Designing a nanobody against a Lactococcus DUF3850 domain-containing protein

Target sequence: MKTHELKLDVKYFDEVKNGTKNFEIRKNDRDFKVGDILILKAFMPGLKTFVKWGEIINPLNDYRMSHNYMSCAEKEADTIKVKIVEIMSWDQLSEPDDEKSMFSFETVNSQIQQVLKDYFKADRLPKGFAILGIEVVK

Starting nanobody, numbered sequentially like the target: QVQLVESGGGLVQSGDSLRLSCTASGRSLKYSHVGWYRQAPGKRRELVADIDDDGSTYYADSVKGRFTISRDNTKDTVYLQMNSLKPEDTAVYYCNAYNTLVSEEYWGKGTQVTVSS

Modelled complex:
Amino acid sequence: MKTHELKLDVKYFDEVKNGTKNFEIRKNDRDFKVGDILILKAFMPGLKTFVKWGEIINPLNDYRMSHNYMSCAEKEADTIKVKIVEIMSWDQLSEPDDEKSMFSFETVNSQIQQVLKDYFKADRLPKGFAILGIEVVK
Amino acid sequence: QVQLVESGGGLVQSGDSLRLSCTASGRSLKYSHVGWYRQAPGKRRELVADIDDDGSTYYADSVKGRFTISRDNTKDTVYLQMNSLKPEDTAVYYCNAYNTLVSEEYWGKGTQVTVSS
């Protein structure tokens, strides 16, 4: 069992936490295996900074506290701990047991196909990519 | 093969305008933050402008009101319109794309912008 630290765009944090986003498509440059742990670190790609949820006193808001994501060091970033529960590699797509895989479930498969079409401009995973089924660790 | 290619750089005089283009091949720019960065000799690379996949924009204070970032998803292209150019804008300009669904990042090789006084 290995632990991998990955950036996750903070806009997806709630969907991962509540399970509505239960997969990740990533280049498999880390040799991901079922049972491995992902530490997903909150990141804002536009500013290229790690973030954490915080409270600030806003003088424009009559010194009332407000809550916002704040830039921080990587080690201080908000995180989600997830476990890899299934993997589908680019070179294994022709062989999966179709009715036992979480990736065969209609809503998950539809979301995956949309990413392939819209981002990769492809009908299948590009070389070196994998789909990681994930589950939040309590 | 995935590539980001910048174009539109050149030598201009102070007060002139230039339009930079960044075109992706092998991937869509959909679902990506696309940013323009610049690096002058002896300085660190700095963010100039960024556009999110929903069209939200960010500009560095030094370029606000002079530069405009825009995207044309039908051409997988992002533009940087640079008006009222100053000698301080002289740099190599780099395109960066970060896809938020896959967390995949690409950099272009850069295009030189030189503004003479």
């Amino acid at each position: 069992m290995k632990t991998h630290e990955l950036k996750l765009d903070v806009k997806y944090f709630d969907e991962v936490k509540n399970g509505t986003k239960n997969f990740e498509i990533r280049k498999n440059d880390r040799d991901f295996k079922v049972g491995d742990i992902l530490i997903l670190k909150a990141f804002m790609p536009g500013l290229k900074t790690f973030v954490k949820w915080g409270e600030i006193i806003n003088p424009l808001n009559d010194y009332r506290m407000s809550h916002n994501y704040m830039s921080c060091a990587e080690k201080e970033a908000d995180t989600i701990k997830v476990k890899i529960v299934e993997i589908m590699s680019w070179d294994q797509l022709s062989e999966p047991d179709d009715e036992k895989s979480m990736f065969s479930f209609e809503t998950v498969n539809s979301q995956i196909q949309q990413v392939l079409k819209d981002y990769f401009k492809a009908d299948r995973l590009p070389k070196g990519f994998a789909i990681l089924g994930i589950e939040v660790v309590k | 093969q995935v590539q980001l290619v910048e174009s539109g750089g050149g030598l201009v005089q102070s007060g002139d305008s230039l339009r930079l283009s960044c075109t992706a091949s092998g991937r869509s720019l959909k679902y990506s933050h696309v940013g323009w960065y610049r690096q002058a000799p002896g300085k660190r690379r700095e963010l100039v402008a960024d556009i999110d996949d929903d069209g939200s924009t960010y500009y560095a204070d030094s370029v606000k009101g002079r530069f405009t970032i825009s995207r044309d998803n039908t051409k997988d292209t992002v533009y940087l319109q640079m008006n009222s150019l100053k000698p301080e804008d002289t740099a190599v300009y780099y395109c960066n794309a970060y896809n938020t669904l896959v967390s995949e990042e690409y950099w272009g090789k850069g295009t030189q912008v030189t503004v003479s006084s």

Every structure and outcome here is a computed prediction, with no laboratory measurement behind it.

1. Problem: Assess whether T100M+L101I, in the binder's CDR3, damages predicted binding. Solution: It does; predicted binding suffers badly. M100 lies against target D9, K11 and Y12 as threonine did, but has no hydroxyl to hydrogen-bond with Y12. I101 stays on Y12 and also reaches target V115. The lost polar contact is a plausible cause, though the mutations are not separated here. The starting sequence remains the working design.

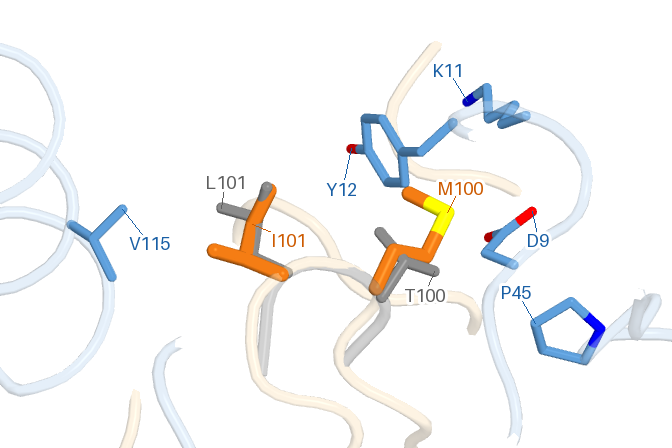
T100M+L101I near target D9, K11, Y12 and V115, with old side chains gray, new ones orange and target residues blue. Here and below, any dashes link polar atoms that lie close in one sampled model; some don't hold up in repeat predictions, and the text doesn't count them.

2. Problem: Is the interaction likely to be reinforced by S103Y in CDR3? Solution: Yes, the prediction is that it is reinforced. Serine hydrogen-bonds to target R26. Tyrosine gives up that bond but spreads across K7, L8 and R26 and bonds to the backbone of D9, and this broader coverage may explain the gain. Binder T100 also switches its hydrogen bond from Y12 to D9, while binder K30 loses its salt bridge to target D118. S103Y enters the working design.

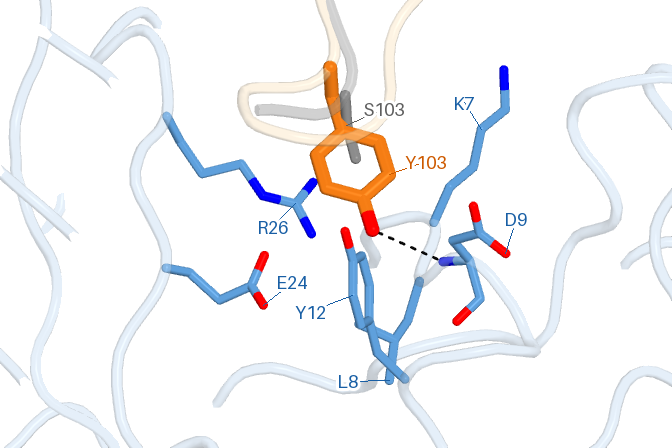
S103Y with target K7, L8, D9 and R26.

3. Problem: Choose one label for D53E+V102I, in CDR2 and CDR3: beneficial, detrimental or neutral. Solution: Strongly detrimental, as modelled. E53 preserves the salt bridge to target K11, but its longer side chain brings negative charge close to target D9. I102 meets the same hydrophobic group as valine: target I25, Y119, F120 and F129. Binder T100 loses contact with D9. Charge repulsion or a tight fit around I102 could be responsible, and neither mutation is kept.

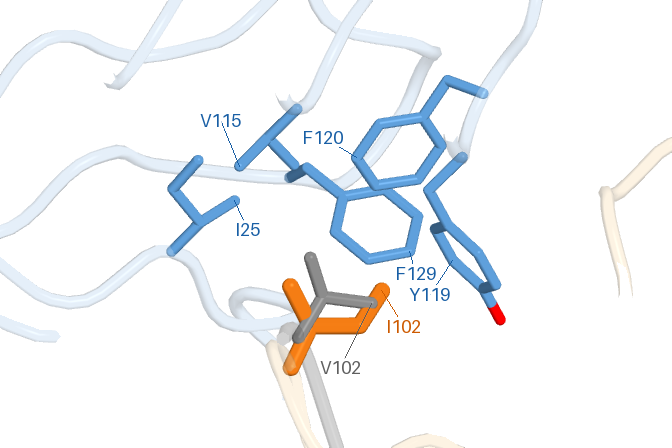
V102I among target I25, Y119, F120 and F129.

4. Problem: Is the D53G+V102Y variant, changing CDR2 and CDR3, predicted to bind worse than the working design? Solution: Yes, far worse. Glycine has no side chain to pair with target K11. Y102 keeps the aromatic neighbors and hydrogen-bonds to target Y119, but leaves I25 for R26 and K27, suggesting that the ring is too large for valine's place. Binder Y31 also comes away from target D118. Either mutation could carry the penalty, and both are dropped.

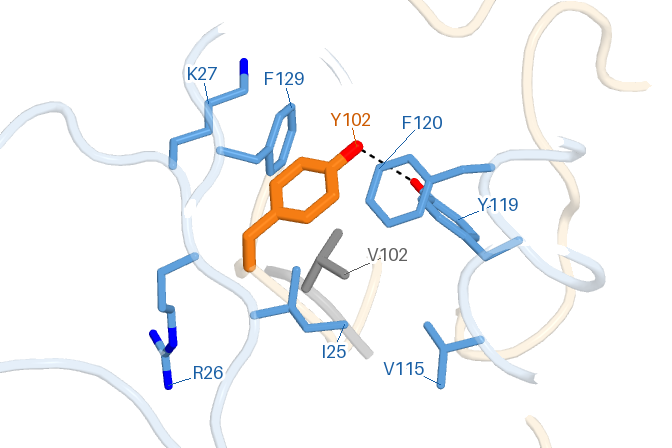
V102Y with target I25, R26, K27, Y119, F120 and F129.

5. Problem: What would you expect from N96Y in CDR3? Solution: Expect weaker binding. Asparagine hydrogen-bonds to target K48, whereas tyrosine merely rests against it. This lone mutation suggests that the lysine's charged tip is better served by a compact polar partner than by a bulky ring. N96 stays.

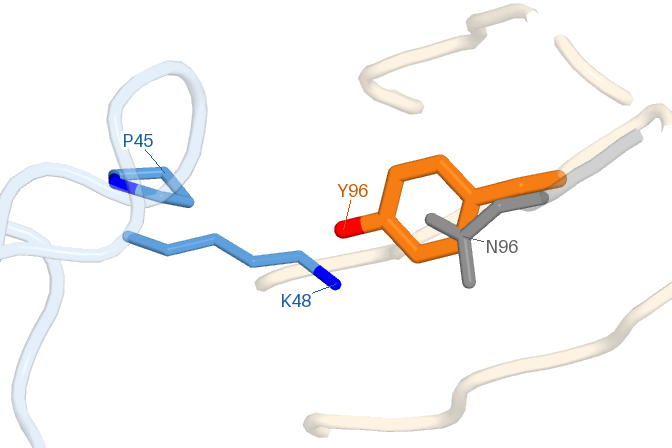
N96Y beside target P45 and K48.

6. Problem: Can the S28G+D50L variant, changing CDR1 and CDR2, out-bind the working design? Solution: Yes, it is predicted to. G28 loses serine's packing against target Y119 but retains the hydrogen bond between their backbones, which needs no side chain. D50 only grazes target G46, while L50 settles against G46, L47 and Y63. Replacing a charge with a hydrophobic group plausibly suits that surface, although the credit cannot be divided. Binder K30 also regains its salt bridge to target D118. Both mutations are carried forward.

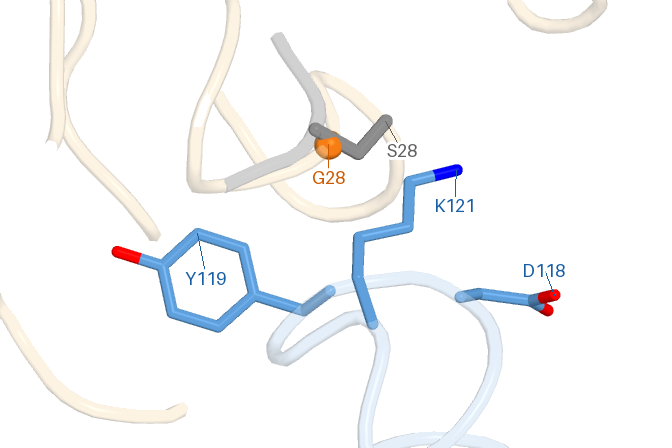
S28G near target D118, Y119 and K121.

7. Problem: Assess whether H33T+Y103S, in CDR1 and CDR3, damages predicted binding. Solution: It doesn't; predicted binding improves. H33 hydrogen-bonds to target D9 and lies against P45 and G46, whereas the smaller T33 only brushes G46, Y63 and R64. Restoring S103 exchanges tyrosine's broad contact for the original bond to target R26. Elsewhere, binder Y37 gains a hydrogen bond to the backbone of target G46 and binder D52 bonds to target Y63, while binder D53 loses its salt bridge to K11. The binder may be seating itself better overall, since the mutated residues themselves touch less. Both mutations join the working design, undoing S103Y.

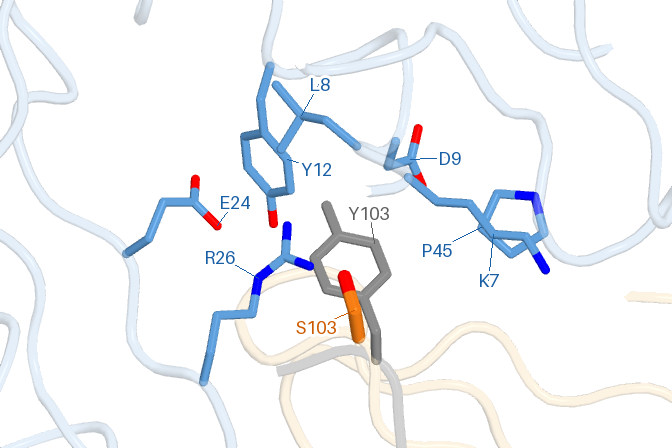
Y103S with target K7, L8, D9 and R26.

8. Problem: Is the interaction likely to be reinforced by D52E+Y58W in CDR2? Solution: No, the prediction leaves it about as it is. Like aspartate, E52 hydrogen-bonds to target Y63 and forms a salt bridge with R64. W58 takes over tyrosine's contact with Y63. This target loop appears to accept larger partners when the acid and the aromatic ring are preserved. The working design is unchanged.

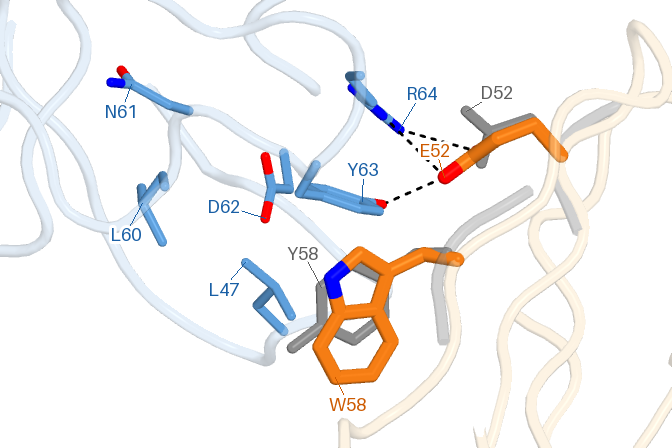
D52E+Y58W near target L47, Y63 and R64.

9. Problem: Choose one label for K30A+L101I, in CDR1 and CDR3: beneficial, detrimental or neutral. Solution: Neutral, in the prediction. A30 still touches target D118 without lysine's salt bridge, so that charge pair seems dispensable. I101 lies against target Y12 as leucine does. Its tolerance here casts suspicion on T100M in variant 1, although the surrounding design differs. Neither mutation is adopted.

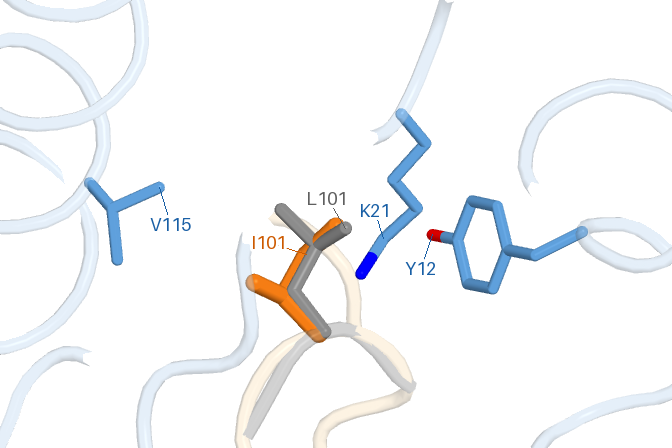
L101I with target Y12, K21 and V115.

10. Problem: Is the R27P+Y58F variant, changing CDR1 and CDR2, predicted to bind worse than the working design? Solution: Yes, much worse. The long R27 side chain spans target Y119 and F120, while proline reaches only Y119 and constrains the backbone. F58, lacking tyrosine's hydroxyl, leaves target Y63 and just skims L47. Binder L50 and D52 lose Y63 too. Damage at either aromatic site could explain the result, and both mutations are discarded.

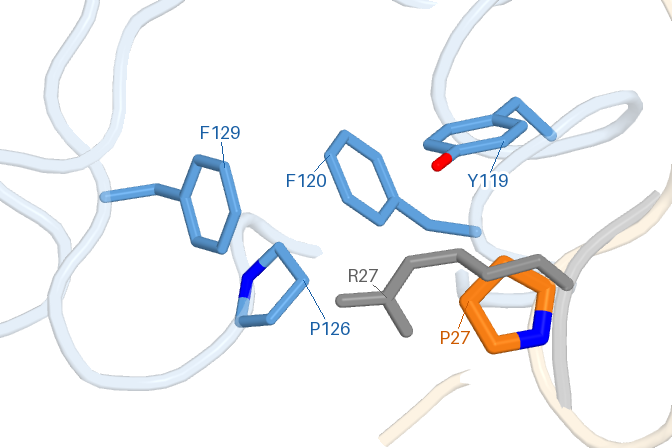
R27P near target Y119, F120, P126 and F129.

11. Problem: What would you expect from L50D+T100I, in CDR2 and CDR3? Solution: Expect much weaker binding. D50 keeps target G46 but loses Y63, as do binder D52 and Y58. I100 cannot hydrogen-bond to target Y12 and moves from K11 and Y12 toward K7, L8 and F43. The pair puts charge at a hydrophobic contact and removes a hydroxyl from a polar one, either of which may be costly. L50 and T100 stay.

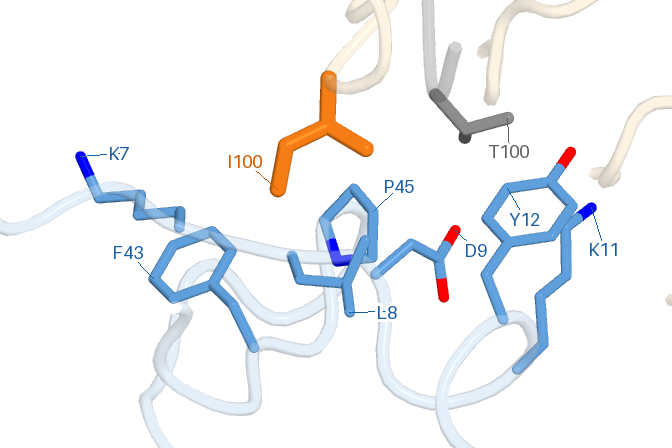
T100I among target K7, L8, D9, K11, Y12 and F43.

12. Problem: Can the G28V+L101A variant, changing CDR1 and CDR3, out-bind the working design? Solution: No, it is predicted to fall far short. V28 touches target Y119 but loses glycine's backbone hydrogen bond, and neighboring binder R27 comes off Y119 and F120. A branched side chain may distort this part of the loop. Meanwhile, the short A101 contacts target V115 and no longer covers Y12. Both are plausible losses, and neither mutation is retained.

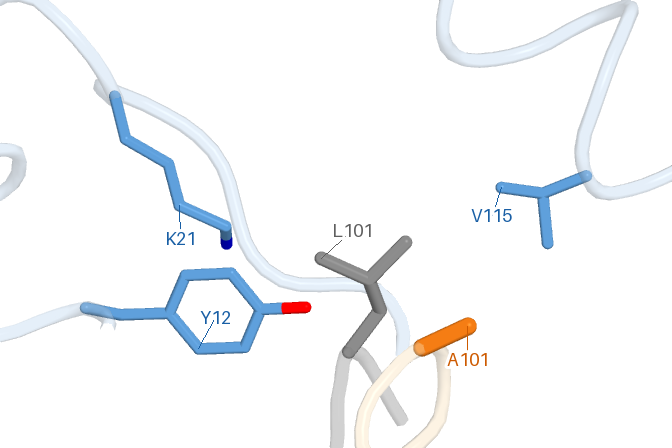
L101A with target Y12, K21 and V115.

13. Problem: Assess whether L101T+E104I, in CDR3, damages predicted binding. Solution: It does; predicted binding suffers. The smaller, more polar T101 has only glancing contact with target Y12 and its neighbors. I104 gives up glutamate's hydrogen bond and packing with target Y119 and meets F129, which binder V102 now loses. Poorer cover of either tyrosine could account for the decline. The working design stands.

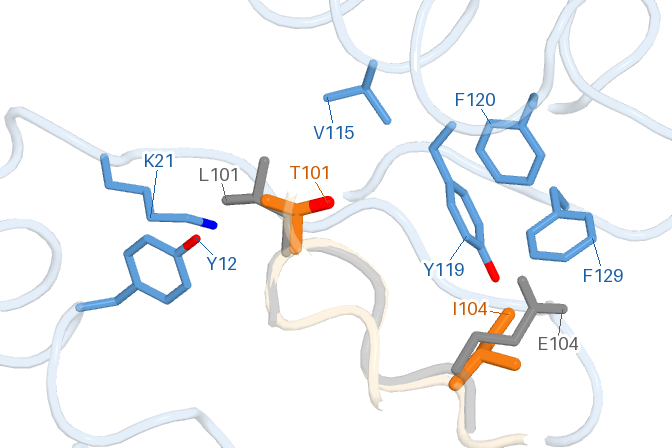
L101T+E104I near target Y12, V115, Y119 and F129.

14. Problem: Is the interaction likely to be reinforced by D52H+E105Q, in CDR2 and CDR3? Solution: No, the prediction is that it is severely undermined. D52 pairs with target R64 and hydrogen-bonds to Y63, while E105 pairs with target K48. Neither replacement is negatively charged, and neither holds a lasting contact. The binder shifts position, with its L50 leaving target Y63 and its Y98 leaving F43. The acids probably help hold it in place, though their separate shares are unknown. Both mutations are rejected.

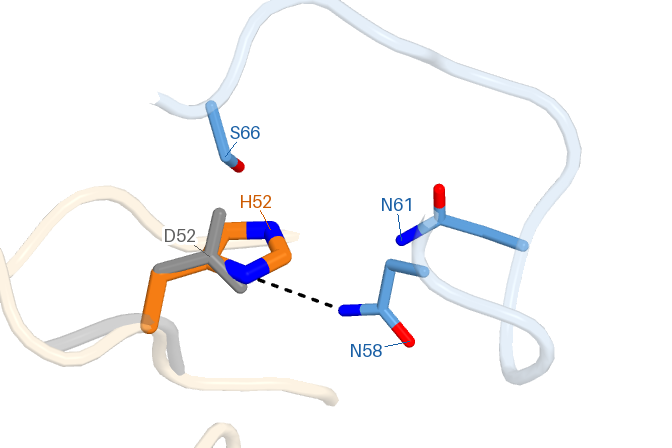
D52H near target N58, N61 and S66, with the old binder superimposed on the new pose.

15. Problem: Choose one label for T57A in CDR2: beneficial, detrimental or neutral. Solution: Neutral, as computed. Threonine and alanine both make only marginal contact with target Y63, so trimming the side chain presumably costs little. T57 is retained.

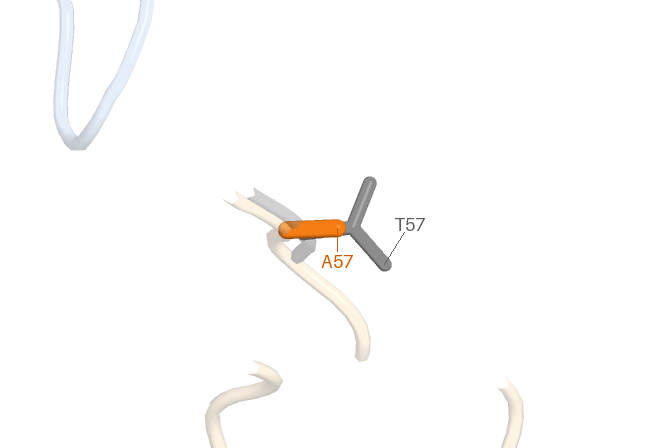
T57A, with no target residue close enough to be drawn.

The best design overall is variant 7, which carries S28G+H33T+D50L relative to the start. It is predicted to bind far better, with a confidently modelled interface.

Final sequence: QVQLVESGGGLVQSGDSLRLSCTASGRGLKYSTVGWYRQAPGKRRELVALIDDDGSTYYADSVKGRFTISRDNTKDTVYLQMNSLKPEDTAVYYCNAYNTLVSEEYWGKGTQVTVSS

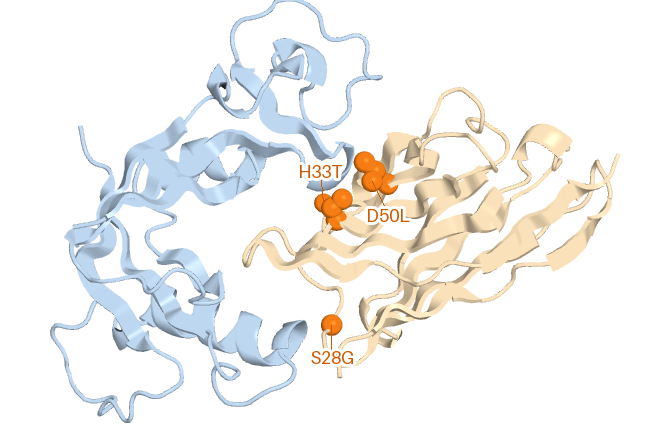
The final complex, with the target pale blue, the binder pale orange and side chains that differ from the start as orange spheres.

What does this target want? In CDR3, the predictions favor a small hydroxyl-bearing residue at 100 near target D9 and Y12, leucine or isoleucine at 101 against Y12, and valine at 102 among I25, Y119, F120 and F129. They favor polar partners around these: binder N96 and E105 for target K48, and E104 for Y119. Position 103 can meet target R26 with serine or tyrosine, and the preference may depend on the rest of the binder.

In CDR2, the predictions favor leucine at 50, an acid at 52 and tyrosine or tryptophan at 58, gathered around target Y63 and R64. In CDR1, they favor R27 across target Y119 and F120, glycine at 28 with its backbone bond intact, and the small T33. The side chains at 30 and 57 appear to matter less.

The predictions argue against a bulky ring at 96 and, less directly because those mutations come in pairs, against hydrophobic replacements at 100 or 104, shrinking 101, enlarging 102, proline at 27, valine at 28, aspartate at 50, phenylalanine at 58, and removing the negative charges at 52 and 105.